# Mutating a nanobody against a HicA family toxin

Target, a type II toxin-antitoxin system HicA family toxin from Pseudomonadota: MYNIQKKRKGKQKCLPYGYNTWQGGAVKQSEFRRWLESQGVDVTNGTNHLKLRYHDKRSVMPRHPGDEIKDTLRKAILKQLGLN

Starting binder, a 121-residue nanobody: QVQLVESGGGVVQPGRSLRLSCAASGFTFILYVLGWYRQAPGKQRELVARIDIDGITTNYADSVKGRFTISRDNSKNTMYLQMNSLKPEDTAVYYCAANEAYYESDDFKYWGQGTQVTVSS

Modelled complex:
């Protein structure tokens, strides 16, 4: 029985997070948060937002984990963090 | 250069509607909290409406709830205030304001020049 390799290690290019990578579902904010954390982004709670830090850069996203994140907001966050 | 430019003010009769617009440039609009403030003669500037980066989370002054609606169109870098059922007490200079959402501060950093709204017979 073959094991299917499903991880890319040490060779991850900077792919646009999201929508097309996961094949079919809209992207939830909780899923985007998880992906950011997997990339080494520090996520902390602010009063109304999640505060994001990556190296010497920072960004922010809403605290609505069950809601979908709009593509334009996701792209803006990635650009601000230098993950695009 | 950061710019916020209001438009849509004017003189209207009570009970009528106006829509204010605020065109923004010079910053990453989608990551900013936006607000409308107003100042009537002899009064302090007050928050009218605030809208968060999600485009959904809003806060309104009690005096305008149910009559005014704040919205944002991130594709046009523009914020709006739909003002329905206008009353003479809504007469004021209306200002748009913006602040970076990261800071979560009530001190809005950027301000427009204001647009006059006058509600009278």
């Amino acid at each position: 029985m073959y094991n299917i390799q499903k991880k890319r290690k040490g060779k991850q290019k900077c792919l646009p997070y999201g929508y097309n990578t996961w094949q079919g579902g809209a992207v939830k904010q909780s899923e985007f948060r998880r992906w950011l954390e997997s990339q080494g982004v520090d996520v902390t709670n602010g009063t109304n937002h999640l505060k994001l830090r990556y190296h010497d850069k920072r960004s922010v996203m809403p605290r609505h984990p069950g809601d979908e994140i709009k593509d334009t907001l996701r792209k803006a966050i990635l650009k601000q963090l230098g993950l695009n | 250069q950061v710019q916020l430019v209001e438009s849509g003010g004017g003189v209207v009769q009570p009970g009528r509607s106006l829509r204010l617009s605020c065109a923004a440039s010079g910053f990453t609009f989608i990551l900013y909290v936006l607000g409308w403030y107003r100042q009537a003669p002899g009064k302090q500037r007050e928050l009218v409406a605030r809208i968060d980066i999600d485009g959904i989370t809003t806060n309104y002054a009690d005096s305008v709830k149910g009559r005014f609606t704040i919205s944002r169109d991130n594709s046009k870098n523009t914020m709006y205030l739909q003002m329905n059922s206008l009353k003479p007490e809504d007469t004021a200079v209306y200002y748009c304001a913006a602040n970076e959402a990261y800071y979560e501060s009530d001190d809005f950093k950027y301000w427009g020049q204001g647009t006059q709204v006058t509600v009278s017979s």

The site on the toxin includes a loop from Gly46 to His49 and strands bearing the basic Lys51, Arg53 and Arg58. It continues over nonpolar Val60, Met61 and Pro62, past His64 and Asp67, to a helix presenting Thr72, Leu73, Ala76 and Gln80. The nanobody starts with CDR1 on the helix, CDR2 against target His49, Met61 and Pro62, and CDR3 across the loop and basic strands.

Both chains are numbered sequentially, without an antibody numbering scheme. All structures and binding outcomes here are computed, not measured. Each design is made from, and compared with, the best sequence so far, called the parent sequence.

1. Y103P/E104D likely makes the nanobody a looser binder than the parent sequence. In CDR3, proline loses the hydrogen bond from Tyr103 to target Arg58, while the shorter Asp104 still hydrogen-bonds to the target loop. Nearby, binder Glu100 loses its salt bridge to target Arg58, and binder Ala101 its backbone hydrogen bond to target His49. Proline may distort CDR3, although the mutations are not tested separately. Neither is kept.

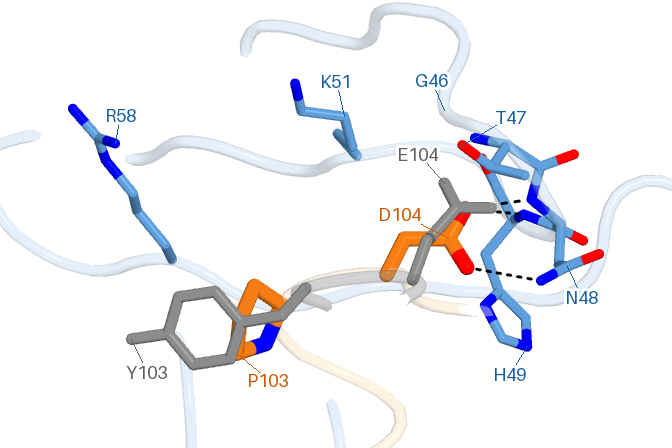
E104D and Y103P beside target Gly46 to His49, Lys51 and Arg58, with old side chains gray, new ones orange and target residues blue. In every panel, a dashed line is a polar contact in that particular model; some don't hold up in repeat predictions, and the text doesn't count them.

2. Introduced into CDR3, Y102K gives a predicted affinity that is roughly conserved. Binder Tyr102 lies against target Lys51 and Arg58 and hydrogen-bonds to Arg53, whereas lysine rests on target Ser59. Binder Glu100 trades its salt bridge for a hydrogen bond to target Gln80. The contacts do not readily explain why these losses cost so little. The parent sequence stands.

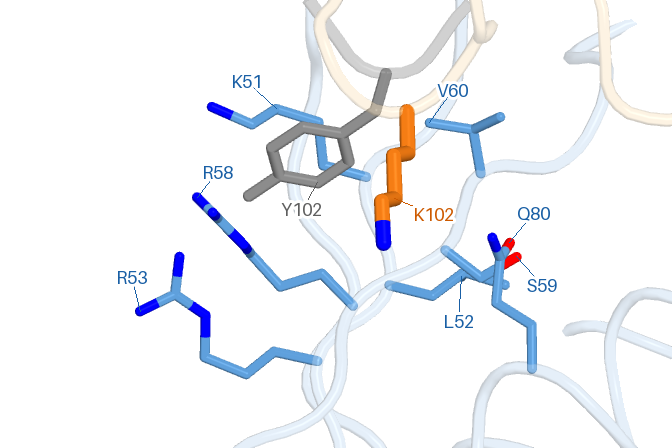
Y102K with target Lys51, Arg53, Arg58, Ser59 and Gln80.

3. For L31E/Y103F, the predicted direction of binding is downward. In CDR1, Leu31 touches target Ala76 and Gln80; glutamate hydrogen-bonds to Gln80 but leaves Ala76. In CDR3, Phe103 leans on target Arg58 without the hydroxyl needed for the former hydrogen bond. Either that loss or a charge beside a partly nonpolar helix face could be responsible, and both mutations are dropped.

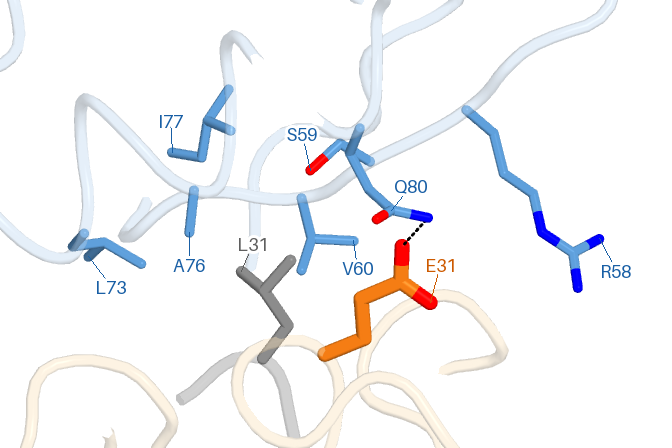
L31E with target Val60, Leu73, Ala76, Ile77 and Gln80.

4. The L31Y/Y102Q variant is expected to bind far less tightly than the parent sequence. Binder Tyr31 preserves leucine's helix contacts and adds a hydrogen bond to the backbone of target Ala76. Binder Gln102, however, only grazes the toxin, and its neighbors Glu100 and Ala101 lose their polar links to target Arg58 and His49. Those links also vanish with the tolerated Y102K, so the bulk of Tyr31 may share the blame. The pair is discarded.

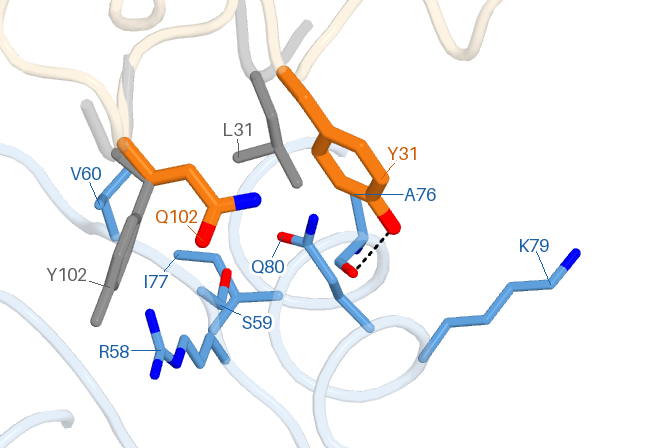
L31Y and Y102Q with target Arg58, Val60, Ala76 and Gln80.

5. Due to D52K, the modelled interaction is severely undermined. Asp52 in CDR2 sits against target His49 and hydrogen-bonds to it, while lysine makes only glancing contact with target Asn48 and His49. Binder Ile53 also slips off target Met61. This single mutation suggests that a short hydrogen-bond acceptor suits the histidine much better than a long, positive donor. The binder keeps Asp52.

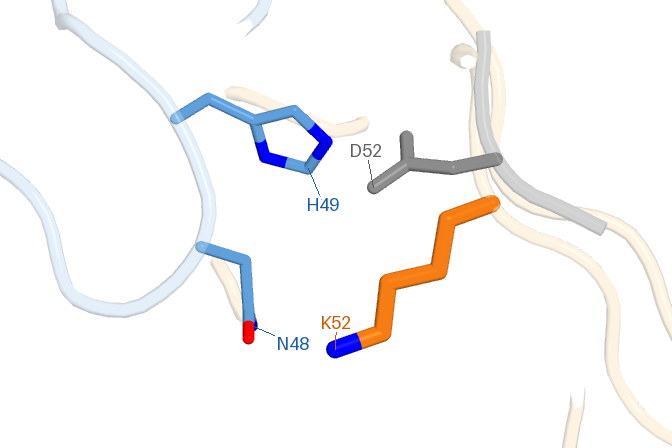
D52K with target Asn48 and His49.

6. Modelling of I53N/E100L indicates impaired binding. Ile53 in CDR2 nestles against target His49, Met61 and Pro62, packing that the polar asparagine gives up. In CDR3, Leu100 still touches target Arg58 but cannot form glutamate's salt bridge, and binder Tyr103 loses its hydrogen bond to the same arginine. Each mutation plausibly mismatches its surroundings, and neither is carried forward.

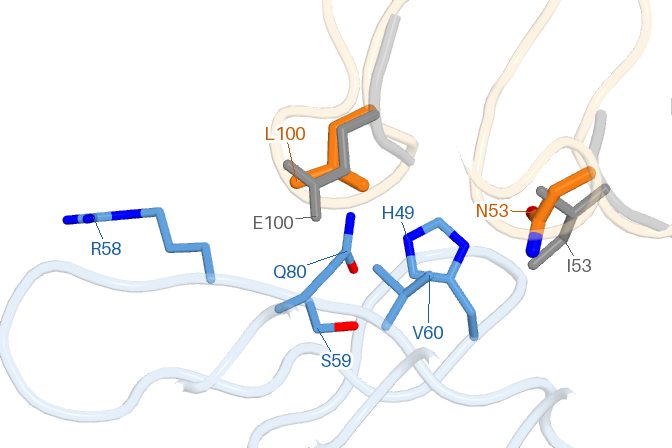
I53N and E100L with target His49, Arg58 and Val60, the old binder laid onto the new pose.

7. V33H/I53S is predicted to make the nanobody a much looser binder. In the parent sequence, Val33 of CDR1 just brushes target His49, which Ile53 of CDR2 contacts along with Met61 and Pro62. The variant cannot be placed reliably on the toxin, so its contacts cannot be read. Crowding by histidine and loss of nonpolar surface with serine are possible causes. The parent sequence is unchanged.

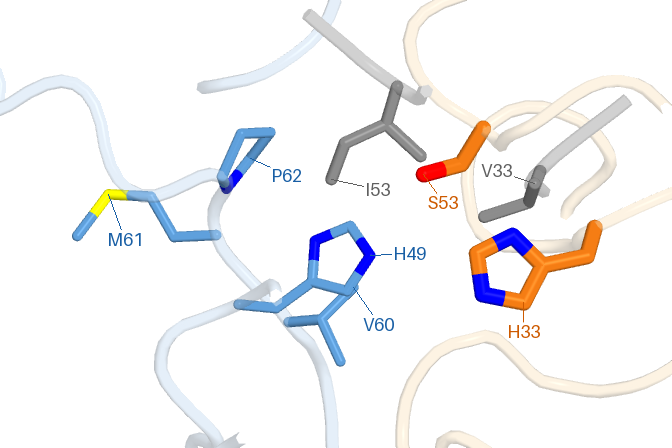
I53S and V33H with target His49, Val60, Met61 and Pro62.

8. Introduced together, D52Y/Y102D give a computed affinity that is badly compromised. The mutations remove the CDR2 aspartate that bonds to target His49 and the CDR3 ring that lies on target Lys51 and Arg58. No dependable binding arrangement emerges. An acid might seem suited to the basic strands, but any benefit is not evident in this pairing, which is set aside.

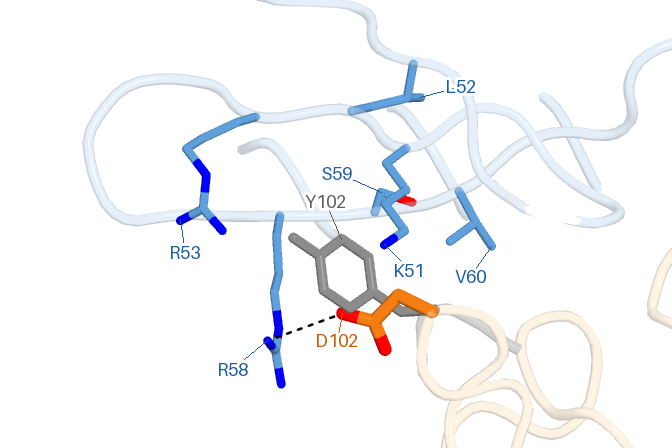
Y102D with target Lys51, Arg53, Arg58, Ser59 and Val60.

9. With I53F/E104V, predicted binding moves sharply downward. The nanobody sits differently, with Phe53 of CDR2 on target Lys70, Thr72 and Leu73, away from the patch isoleucine occupies. Val104 of CDR3 has no lasting contact, whereas glutamate hydrogen-bonds to the backbone of target Thr47 and Asn48. Losing that anchor, accommodating a larger ring, or both may drive the shift. Neither mutation is kept.

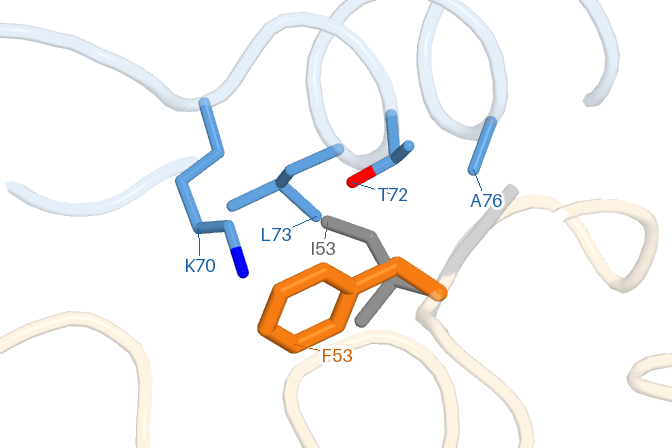
I53F with target Lys70, Thr72, Leu73 and Ala76, the old binder superimposed on the new pose.

10. The I56R/Y103E variant is expected to bind more tightly than the parent sequence. Ile56 of CDR2 has no stable partner, but arginine reaches target Asp67 to form a salt bridge. In CDR3, Glu103 replaces tyrosine's hydrogen bond to target Arg58 with a salt bridge. Matching charges while sparing the other contacts probably explains the gain, though the share of each mutation is unknown. This design becomes the parent sequence.

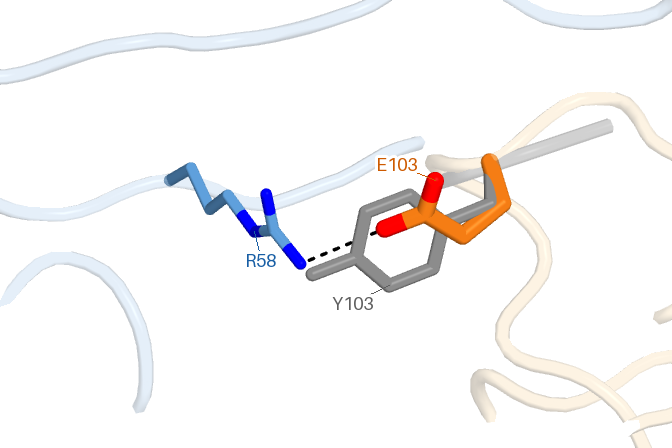
Y103E with target Arg58.

11. Due to E100D/Y102W, the modelled interaction is reinforced. In CDR3, Trp102 retains the backbone hydrogen bond to target Lys51 that tyrosine makes in the current parent sequence. It also extends the packing from target Lys51 and Arg58 to Arg53, Ser59 and Val60. The shorter binder Asp100 scarcely reaches target Arg58 and forfeits the salt bridge. The broad indole, well suited to lying against basic side chains, may outweigh that loss. Both mutations are carried forward.

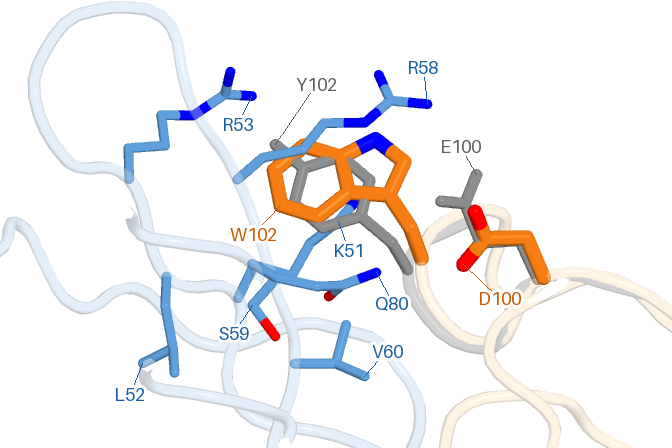
Y102W and E100D with target Lys51, Arg53, Arg58, Ser59 and Val60.

12. Modelling of L31M/E104L indicates greatly impaired binding. Met31 of CDR1 broadens its helix contact to include target Leu73 and Ile77. Leu104 of CDR3 stays near the target loop but cannot reproduce glutamate's hydrogen bonds to Thr47, Asn48 and His49, and binder Glu103 loses its salt bridge to target Arg58. The added packing apparently cannot repay these polar losses. The parent sequence stands.

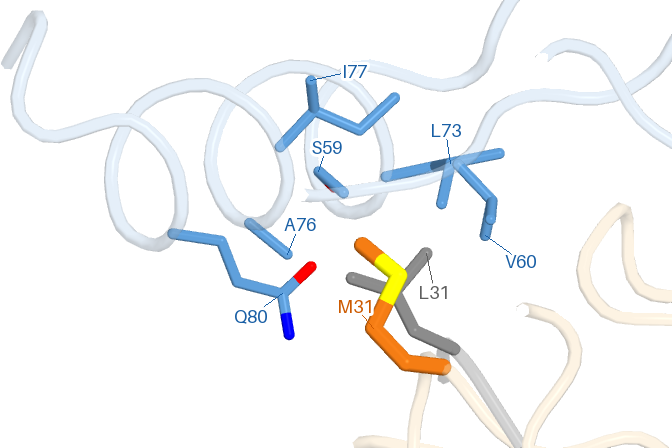
L31M with target Leu73, Ala76, Ile77 and Gln80.

13. R50Y/D52Y is predicted to make the nanobody a looser binder. In CDR2, Arg50 hardly meets target Asn48, and its replacement finds no consistent partner. Binder Tyr52 hydrogen-bonds to target Asn48 instead of His49, while binder Glu104 loses its hold on that asparagine and binder Ile53 leaves the histidine. The larger side chain seems to gain its bond at the expense of other binder residues. Both mutations are dropped.

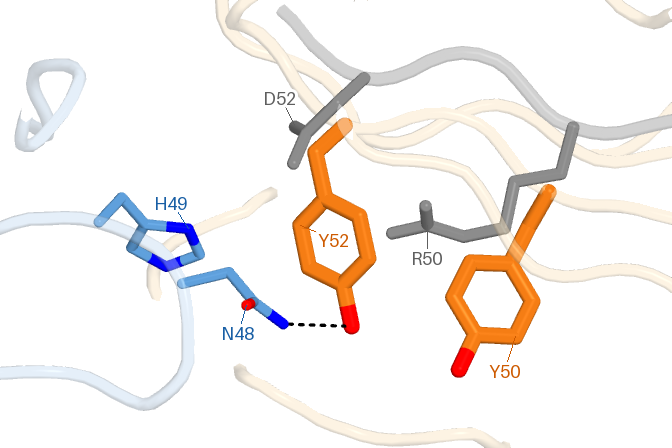
D52Y and R50Y with target Asn48 and His49.

14. Introduced into the parent sequence, I30S/E104N gives a predicted affinity that is heavily compromised. Ser30 of CDR1 keeps isoleucine's contact with target Leu73 but not Thr72. Asn104 of CDR3 merely rests against target Thr47, with none of glutamate's hydrogen bonds. Polarity alone appears insufficient to hold this loop, although serine may contribute to the decline. The pair is not retained.

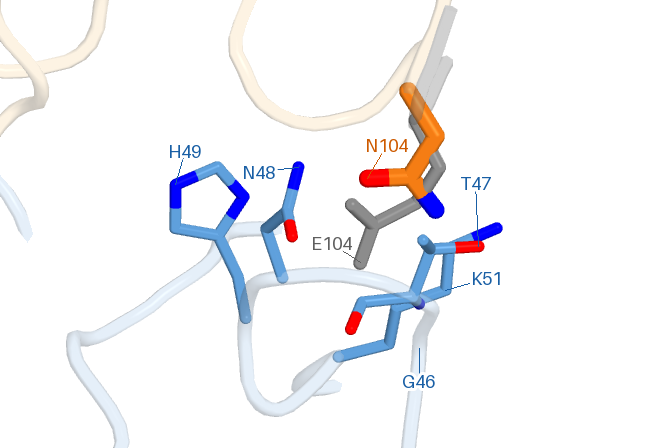
E104N with target Gly46 to His49 and Lys51.

15. For I30A, the predicted direction of binding is upward. The small CDR1 side chain stays on target Leu73 and releases Thr72, which binder framework residue Asn74 now touches and hydrogen-bonds. Binder Ile53 also reaches target Leu73. Trimming the side chain may let the helix settle closer, enough to offset the lost salt bridge between binder Glu103 and target Arg58. The mutation joins the parent sequence.

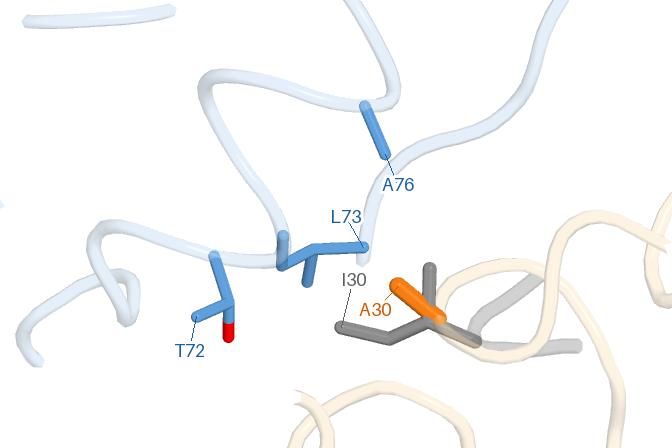
I30A with target Thr72, Leu73 and Ala76.

16. The A30S variant is expected to bind less tightly than the parent sequence. Both alanine and serine touch target Leu73 from CDR1, so the contacts do not explain the difference. A hydroxyl may be costly to bury beside leucine without a hydrogen-bond partner. The binder keeps Ala30.

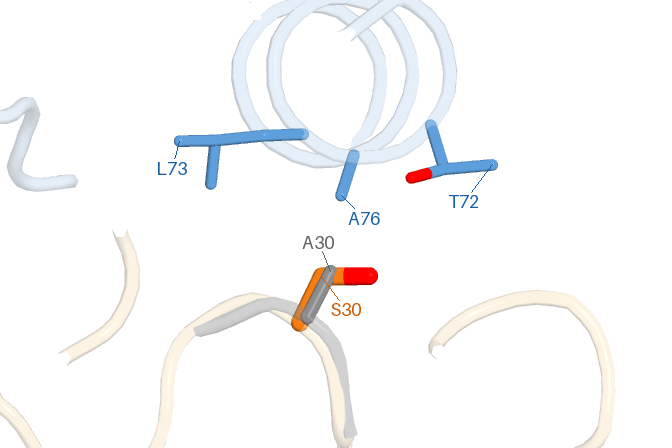
A30S with target Thr72, Leu73 and Ala76.

The best sequence overall is design 15, which carries I30A/I56R/E100D/Y102W/Y103E. It is predicted to bind far better than the starting nanobody, and its interface is modelled with confidence.

Final sequence: QVQLVESGGGVVQPGRSLRLSCAASGFTFALYVLGWYRQAPGKQRELVARIDIDGRTTNYADSVKGRFTISRDNSKNTMYLQMNSLKPEDTAVYYCAANDAWEESDDFKYWGQGTQVTVSS

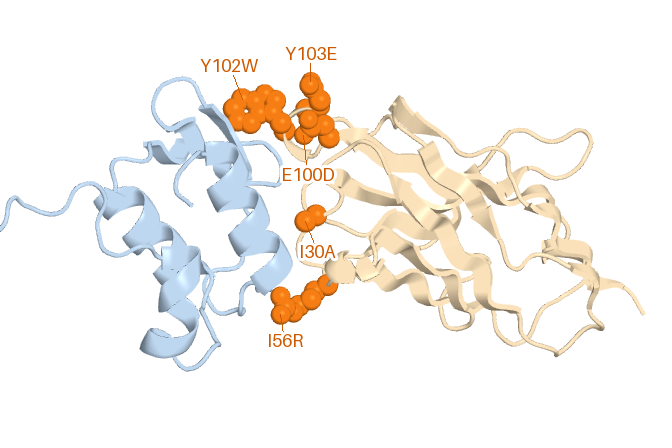
The whole final complex, with the target pale blue, the binder pale orange and side chains that differ from the start as orange spheres.

Against this toxin, the predictions favor acidic hydrogen-bond acceptors at the loop ending in His49: binder Asp52 for the histidine and Glu104 for the loop backbone, supported by the backbone of binder Ala101. They favor a broad aromatic, binder Trp102, across the basic strands, and aliphatic binder Ile53 on target Met61, Pro62 and Leu73. At the helix, they prefer binder Leu31 beside a small, nonpolar Ala30, with framework Asn74 bonding to target Thr72. Binder Arg56 and Glu103 are favored as a pair, although their salt bridges are not among the final contacts.

The predictions disfavor lysine at binder position 52, and serine or isoleucine in place of alanine at 30. With less certainty, because the evidence comes from paired mutations, they also argue against tyrosine at 52, glutamate or tyrosine at 31, polar or aromatic residues at 53, glutamine or aspartate at 102, proline at 103 and uncharged residues at 104.